Shaping a minibinder against a bacterial polyketide cyclase

An aspartate sits in a loop of our target, a bacterial polyketide cyclase, with a tryptophan from the binder resting against it. Around that pair lies the site we will explore, a patch of loops, strands and helices, and the partner is a helical minibinder of 74 residues. All the structures and binding effects here come from computation, and none has been tested at the bench.

Here is the target: MHVYRSMILNAPIDAVWSAVRAFDGVDQWNPGVAAARMETGSATAVGSIRHLDIVDGAVFRETLLELSDVEHFYTYDIIDSPLPVQNYVSTHRFIPITHTNQTLGVWESRFDCARDLERDMETIVGDQIYIGGMTGLNTHLTGENHG

And here is the starting binder: NYPEPSKEEVEKIRKEMRELAEELKKLAGDNPEAKKLISDGERMLKNGKKISKHQLPLWKLIKKMLIKAIEELQ

In silico complex, binder last:
Amino acid sequence: MHVYRSMILNAPIDAVWSAVRAFDGVDQWNPGVAAARMETGSATAVGSIRHLDIVDGAVFRETLLELSDVEHFYTYDIIDSPLPVQNYVSTHRFIPITHTNQTLGVWESRFDCARDLERDMETIVGDQIYIGGMTGLNTHLTGENHG
Amino acid sequence: NYPEPSKEEVEKIRKEMRELAEELKKLAGDNPEAKKLISDGERMLKNGKKISKHQLPLWKLIKKMLIKAIEELQ
Repeated sequence: MHVYRSMILNAPIDAVWSAVRAFDGVDQWNPGVAAARMETGSATAVGSIRHLDIVDGAVFRETLLELSDVEHFYTYDIIDSPLPVQNYVSTHRFIPITHTNQTLGVWESRFDCARDLERDMETIVGDQIYIGGMTGLNTHLTGENHG
Repeated sequence: NYPEPSKEEVEKIRKEMRELAEELKKLAGDNPEAKKLISDGERMLKNGKKISKHQLPLWKLIKKMLIKAIEELQ
């Protein structure tokens, strides 16, 4: 299964990347995350694991698989979560829109799940996590409520 | 565009998840998948104090999974 979402962020690439590049910084911009910490490793080191306490009480534990400060993306997996998914790999990528000095945020994943759960995964992963998270990021960067 | 859940809807789903998690505990034995599902549900009940329209879909999914696990083990 492939989930893809994108959004225009009303900030330049350097501001966006500075906000997101720390793997455990997600609780500073994502309103769905109550607390984030590095369980092992460091905020930018490949192989490090972050622990996320979600506001609904869920826990996610995720491994940083790749980070590029040049190409402005990071890739991670899920090693523990309540989601009924296997082989989850996700990339959060940011692309400068030079004409307006804005940023295109792209958040996408590939994973296996039961066919009868695919619509639930589109809603939870795509709409709640990816769009909801990037909406929160945009609010954080601009100081305005966007949603 | 989903509406915010009412207080009654939130309390209903919390009650249902608690009852389902307790029922699955009686059936689970050493089943690792059932034990993980119970643990996830109990953690959400303990720590999940705000259930907005954005969090409700995951709670409904966990409830569905608890029901299915109980049916499979009965």

The binder's second helix lies along the target's Gly57 to Val59 and Asp80 to Pro82. Its third helix runs from the target's Val55 and Asp56 across Pro82 and Pro84 to a helical stretch between Asp120 and Gln128. Each step makes mutations in the binder and compares the result with the incumbent, the best design so far.

We begin with D40E+P57D+W59F, which comes out far behind in the prediction. Glu40 keeps a negative charge beside the target's Asp80. Asp57 gains a hydrogen bond to the target's Gln128 but gives up the proline's packing on Thr123. Phe59 still rests on the target's Asp56, yet it has no ring NH, so the tryptophan's hydrogen bond to that backbone goes. Either loss could matter, and the starting design stays.

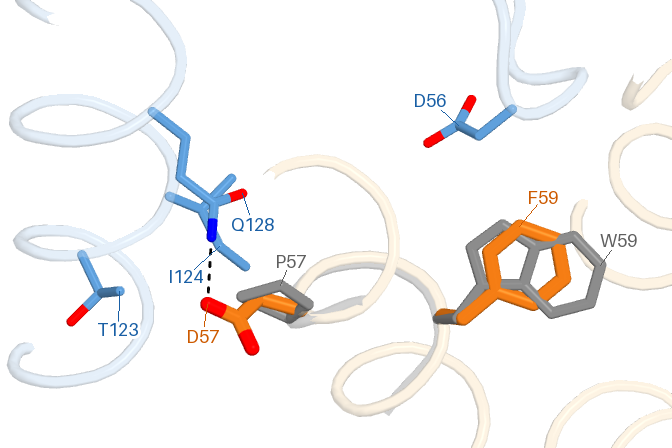
P57D and W59F near the target's Asp56, Thr123, Ile124 and Gln128, with old side chains in gray, new ones in orange and target residues in blue. In every panel, a dashed line is a polar contact in that particular model; some don't hold up in repeat predictions, and the text doesn't count them.

Next is N47H+K53L+L61Y, and the predicted effect is strongly negative. The model cannot place this variant reliably, so we have no new contacts to read. The binder's Asn47 and Lys53 only graze the target, whereas Leu61 sits against the target's Pro84 and Ile124. A bulky tyrosine may fit poorly there, though that is conjecture.

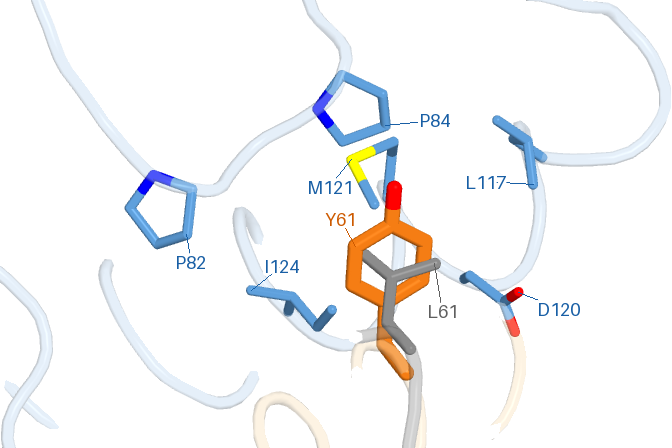
L61Y among the target's Pro82, Pro84, Leu117, Asp120, Met121 and Ile124.

S52I+H54K+L66M is predicted to be very damaging. Binder positions 52 and 66 make no lasting contact with the target before or after. His54 donates or accepts a hydrogen bond with the target's Gln128, and Lys54 makes one through its backbone instead. So small a difference does not explain the size of the drop.

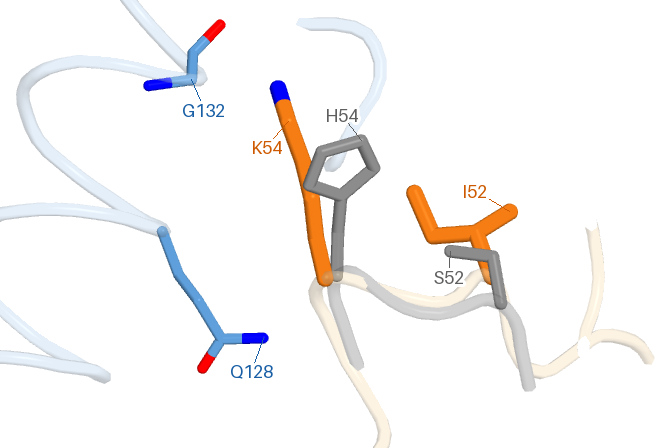
H54K and S52I with the target's Gln128 and Gly132.

With Y2N+H54N, the pair is predicted to be tolerated, finishing about level. The binder's Tyr2 only brushes the target's Thr123, and Asn2 has no stable contact. Asn54 loses the histidine's hydrogen bond to the target's Gln128 and hardly reaches it, which suggests that this bond is dispensable. A tie leaves the incumbent in place.

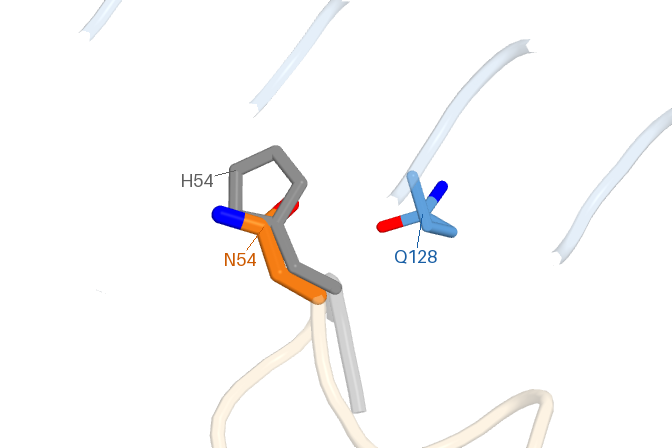
H54N beside the target's Gln128.

K53M+L58F comes out behind in the prediction. Met53 drops the lysine's faint contact with the target's Gln128. Phe58 touches more than the leucine does, adding the target's Leu83 and Ile124 to Pro82. But the binder's Gln55 leaves the target's Val55, Trp59 loses its hydrogen bond to the Asp56 backbone, and His54 now bonds to Gln128 through its own backbone. Perhaps the larger ring makes its contacts by displacing its neighbors.

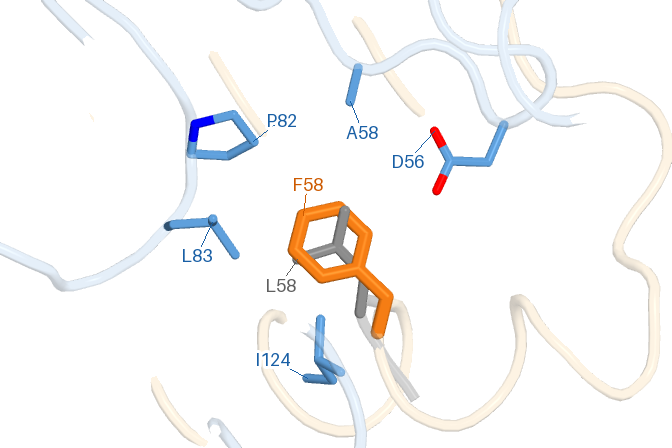
L58F with the target's Asp56, Ala58, Pro82, Leu83 and Ile124.

For D40S+N47D+K53E, the predicted effect is large and negative. Ser40 removes the like-charge pairing with the target's Asp80, but also most of the packing on Pro82. Asp47 settles against the target's Gly57, and Glu53 skims Gln128 as the lysine does. Overall the binder becomes more negative while facing a site rich in aspartates, which may outweigh the local relief.

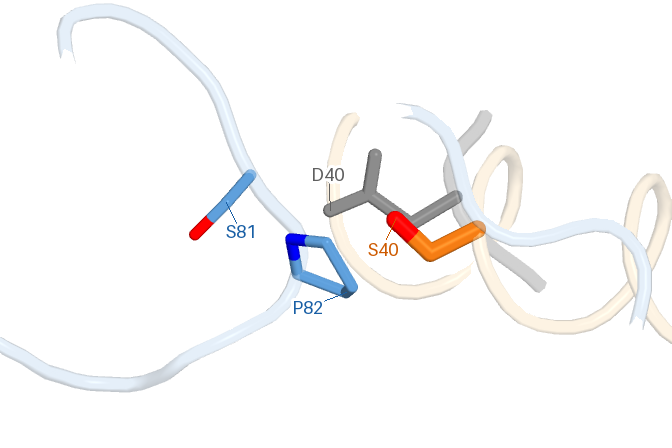
D40S next to the target's Ser81 and Pro82.

Now take N47F+Q55I+L58V, which falls far behind in the prediction. No dependable bound arrangement emerges. In the incumbent, Gln55 lies on the target's Val55 and Asp56, and Leu58 on Pro82. Both give way to β-branched side chains, which suit a helix less well, while the peripheral Asn47 becomes a large ring. We cannot assign the blame among them.

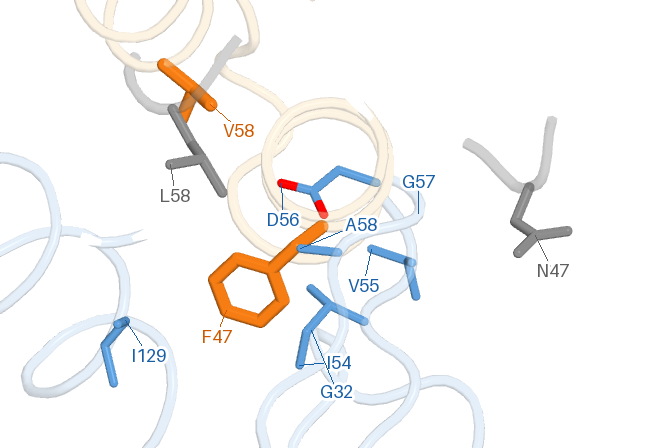
N47F and L58V, laid onto the earlier design's pose, near the target's Gly32, Ile54 to Ala58 and Ile129.

R43E+L61V is predicted to be severely damaging. Glu43 lies on the target's Val59 just as the arginine does, with the charge reversed. Val61 keeps the target's Pro84 and Ile124 and adds Asp120 and Met121. The binder's Met44 reaches the target's Pro82 and Asn47 reaches Gly57, while Leu58 leaves Pro82. A shorter side chain touching more residues suggests a shifted helix rather than a better fit, and the extra acid may also cost something.

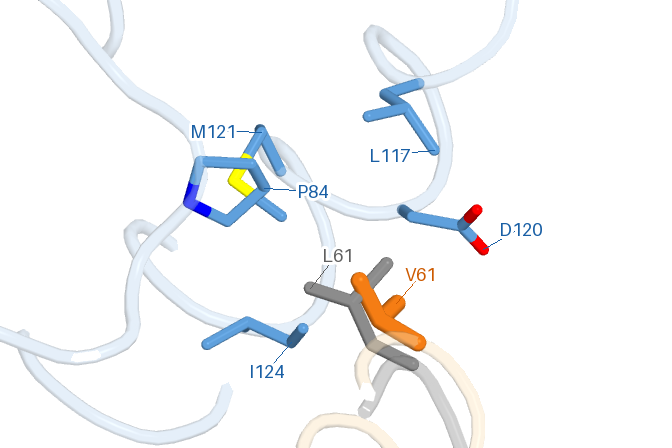
L61V with the target's Pro84, Leu117, Asp120, Met121 and Ile124.

The prediction puts K53V+L58A+L61V far behind. Val53 is as marginal as the lysine it replaces, and Val61 again spreads to the target's Asp120 and Met121. Ala58 is too short to hold the target's Pro82, which the binder's Met44 now touches, and the binder's Pro57 slips off the target's Gln128. Trimming both leucines plausibly hollows out the hydrophobic middle of the interface.

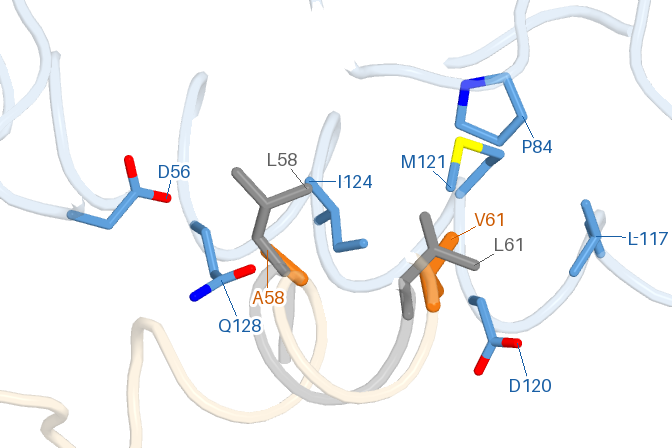
L61V and L58A with the target's Asp56, Pro84, Leu117, Asp120, Met121, Ile124 and Gln128.

The next step is K64Y, and its predicted effect is negative. The binder's Lys64 forms a salt bridge with the target's Asp120, whereas the tyrosine leans on Leu117. With only one mutation, the inference is fairly direct: the charge pair seems worth more than the aromatic contact.

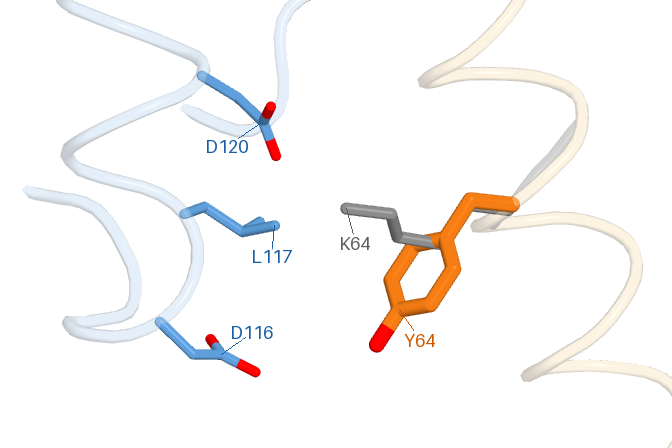
K64Y near the target's Asp116, Leu117 and Asp120.

Y2N+S52L+Q55M comes out ahead in the prediction. Neither Asn2 nor Leu52 holds on to the target. Met55 keeps the glutamine's contacts with the target's Val55 and Asp56 and extends to Gly32 and Gln128, as a flexible, nonpolar side chain can. The binder's Lys49 and Lys50 now form backbone-to-backbone hydrogen bonds with the target's Val55, and Lys50 also rests against it. In exchange, the binder's His54 loses its hydrogen bond to Gln128, Pro57 leaves that same target residue, and Leu58 leaves the target's Pro82. All three mutations go into the new incumbent.

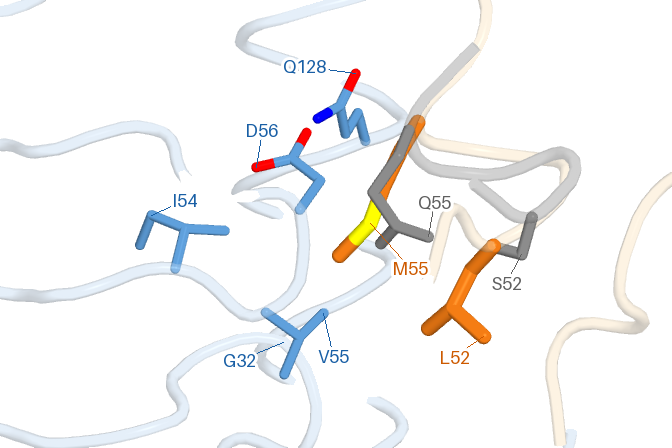
Q55M and S52L with the target's Gly32, Ile54, Val55, Asp56 and Gln128.

From there, R43K+N47T+M55E is predicted to be highly damaging. Lys43 loses the arginine's hold on the target's Val59, and Thr47 remains at the fringe near Gly57. Glu55 retains only the target's Asp56, placing one carboxylate beside another. The binder's Lys50 lets go of the target's Val55, and Trp59 moves its hydrogen bond from the Asp56 side chain to the backbone. Repulsion is a likely contributor, though it is not tested alone.

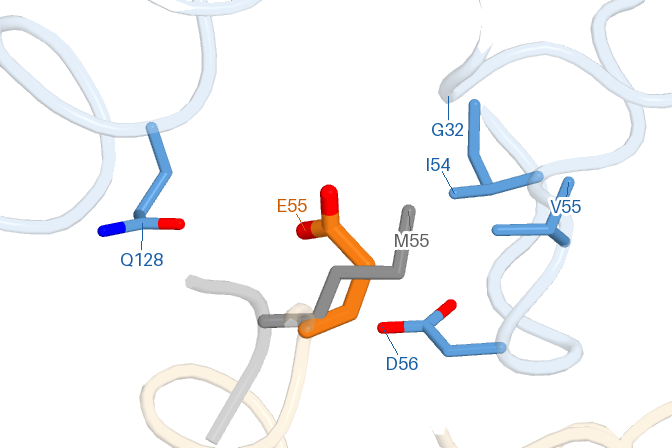
M55E with the target's Gly32, Ile54, Val55, Asp56 and Gln128.

I62L comes out a long way behind in the prediction. In this incumbent, Ile62 only grazes the target's Pro82, and leucine sits more fully against it. Yet the binder's Lys50 loses its backbone hydrogen bond to the target's Val55. A mere change in branching may be enough to alter how the binder sits and weaken a contact some distance away.

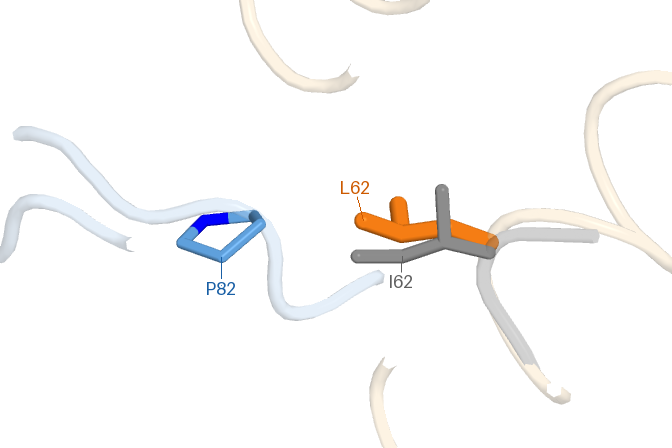
I62L beside the target's Pro82.

Then comes the reversion M55Q, with a negative predicted effect. Glutamine touches only the target's Asp56, giving up Gly32, Val55 and Gln128. The binder's Asn2 and Leu52 are still present, and new contacts from His54 and Pro57 to the target's Gln128 do not compensate. This isolates the methionine as a contributor to the earlier gain, probably through its broader packing.

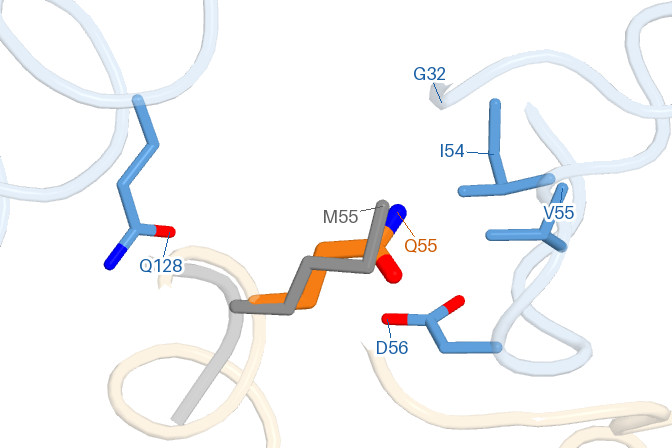
M55Q with the target's Gly32, Ile54, Val55, Asp56 and Gln128.

G48F is predicted to do heavy damage, and the model finds no convincing placement for it. The binder's Gly48 lies in a loop that skims the target's Val55, Asp56 and Gly57, just before Lys49 and Lys50. There may be no room for a ring, or the turn may need a backbone shape that glycine adopts most easily.

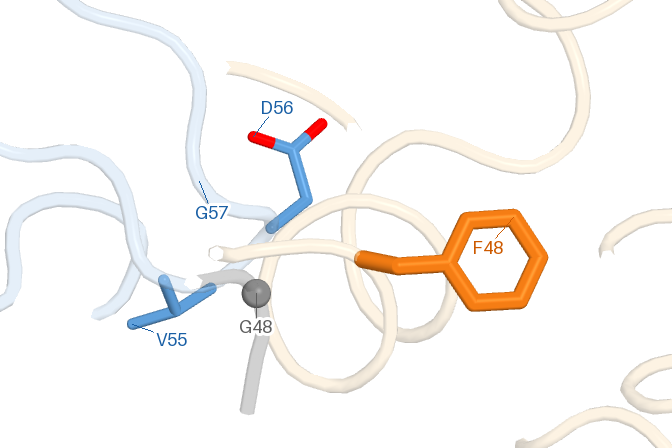
G48F, laid onto the earlier design's pose, beside the target's Val55, Asp56 and Gly57.

H54N, this time on its own, is predicted to be advantageous. Histidine and asparagine both rest against the target's Gln128, so the contacts do not explain the gain. Earlier this mutation was part of a tie, in a background where the histidine still had a hydrogen bond to lose, and that context may matter. Asn54 joins the incumbent.

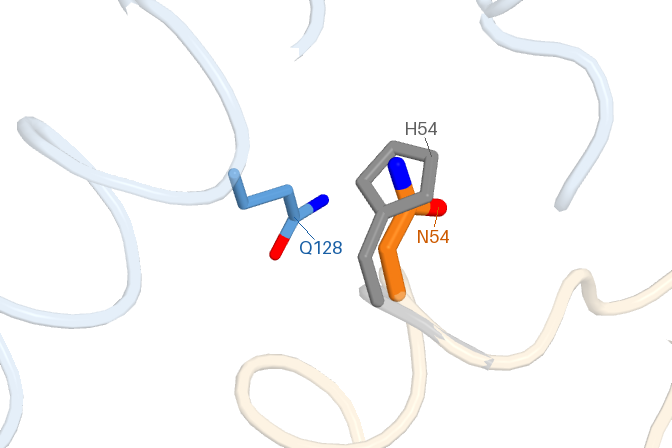
H54N against the target's Gln128.

For P3E+P5A, the predicted effect is positive. Neither binder position has a lasting target contact before or after. Their neighbor Asn2, however, now nestles against the target's Pro31 and Gly132 and hydrogen bonds to the Gly132 backbone. Removing the rigid prolines may free the N-terminal tail to reach that spot. Both mutations are carried forward.

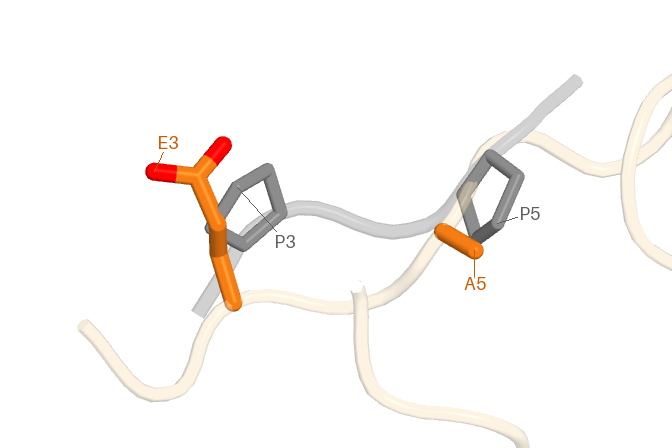
P3E and P5A, with no target residue close enough to be drawn.

P57K+L58A lands far behind in the prediction. Lys57 keeps the proline's contact with the target's Thr123 and adds Ile124. Leu58, which by now lies on the target's Leu83 and Ile124, keeps only Ile124 as an alanine. The binder's Leu52 gains a contact with the target's Val55, while Asn2 stops packing against Gly132. Lost hydrophobic bulk is a plausible cause, but replacing the proline could matter too.

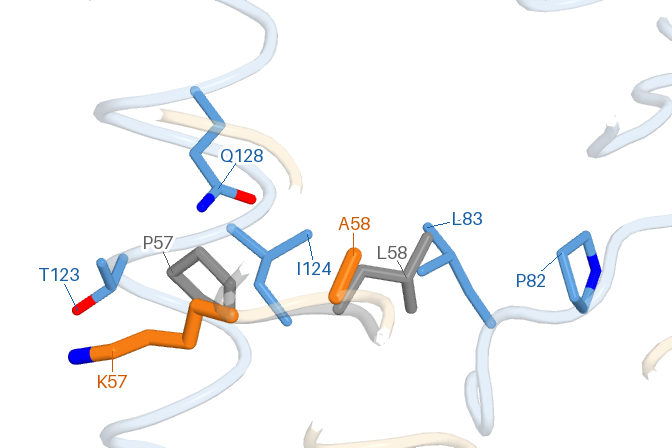
L58A and P57K with the target's Pro82, Leu83, Thr123, Ile124 and Gln128.

The best design overall is therefore the one carrying Y2N+P3E+P5A+S52L+H54N+Q55M. It comes out far ahead of the start in the prediction, with a confidently modeled interface.

Its sequence is: NNEEASKEEVEKIRKEMRELAEELKKLAGDNPEAKKLISDGERMLKNGKKILKNMLPLWKLIKKMLIKAIEELQ

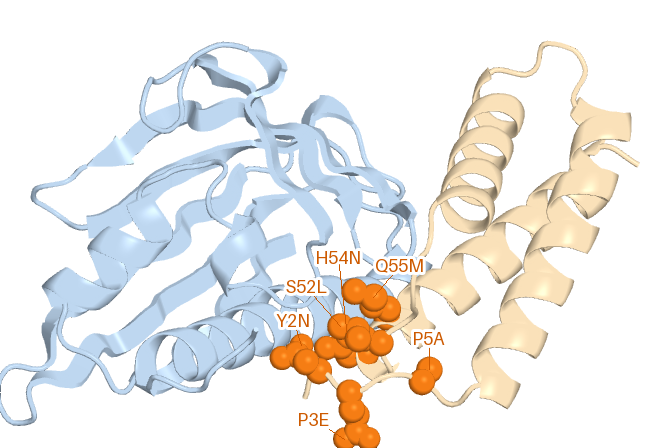
The final complex, with the target in pale blue, the binder in pale orange and the side chains that differ from the start as orange spheres.

So what does this target want? Around its Val55 and Asp56, the predictions favor a flexible nonpolar methionine at binder position 55, a hydrogen-bonding tryptophan at 59, and a loop with glycine at 48 whose backbone at 49 and 50 pairs with the target's. Over the target's Leu83, Pro84 and Ile124, they favor medium-sized aliphatic side chains, with leucines at binder positions 58 and 61 and isoleucine beside them at 62. The support for the tryptophan and the leucines comes only from combined mutations.

At the edges, the predictions favor a binder lysine at 64 for the target's Asp120, a small polar asparagine at 54 against Gln128, and a tail without prolines at 3 and 5, whose Asn2 reaches the target's Gly132. The binder's Lys36 pairs with the target's Asp80 and its Met44 covers Gly57 and Ala58, though neither is varied here. What the predictions disfavor is bulk at binder position 48, reshaping of the central aliphatic residues and, less certainly, added negative charge facing this acidic site.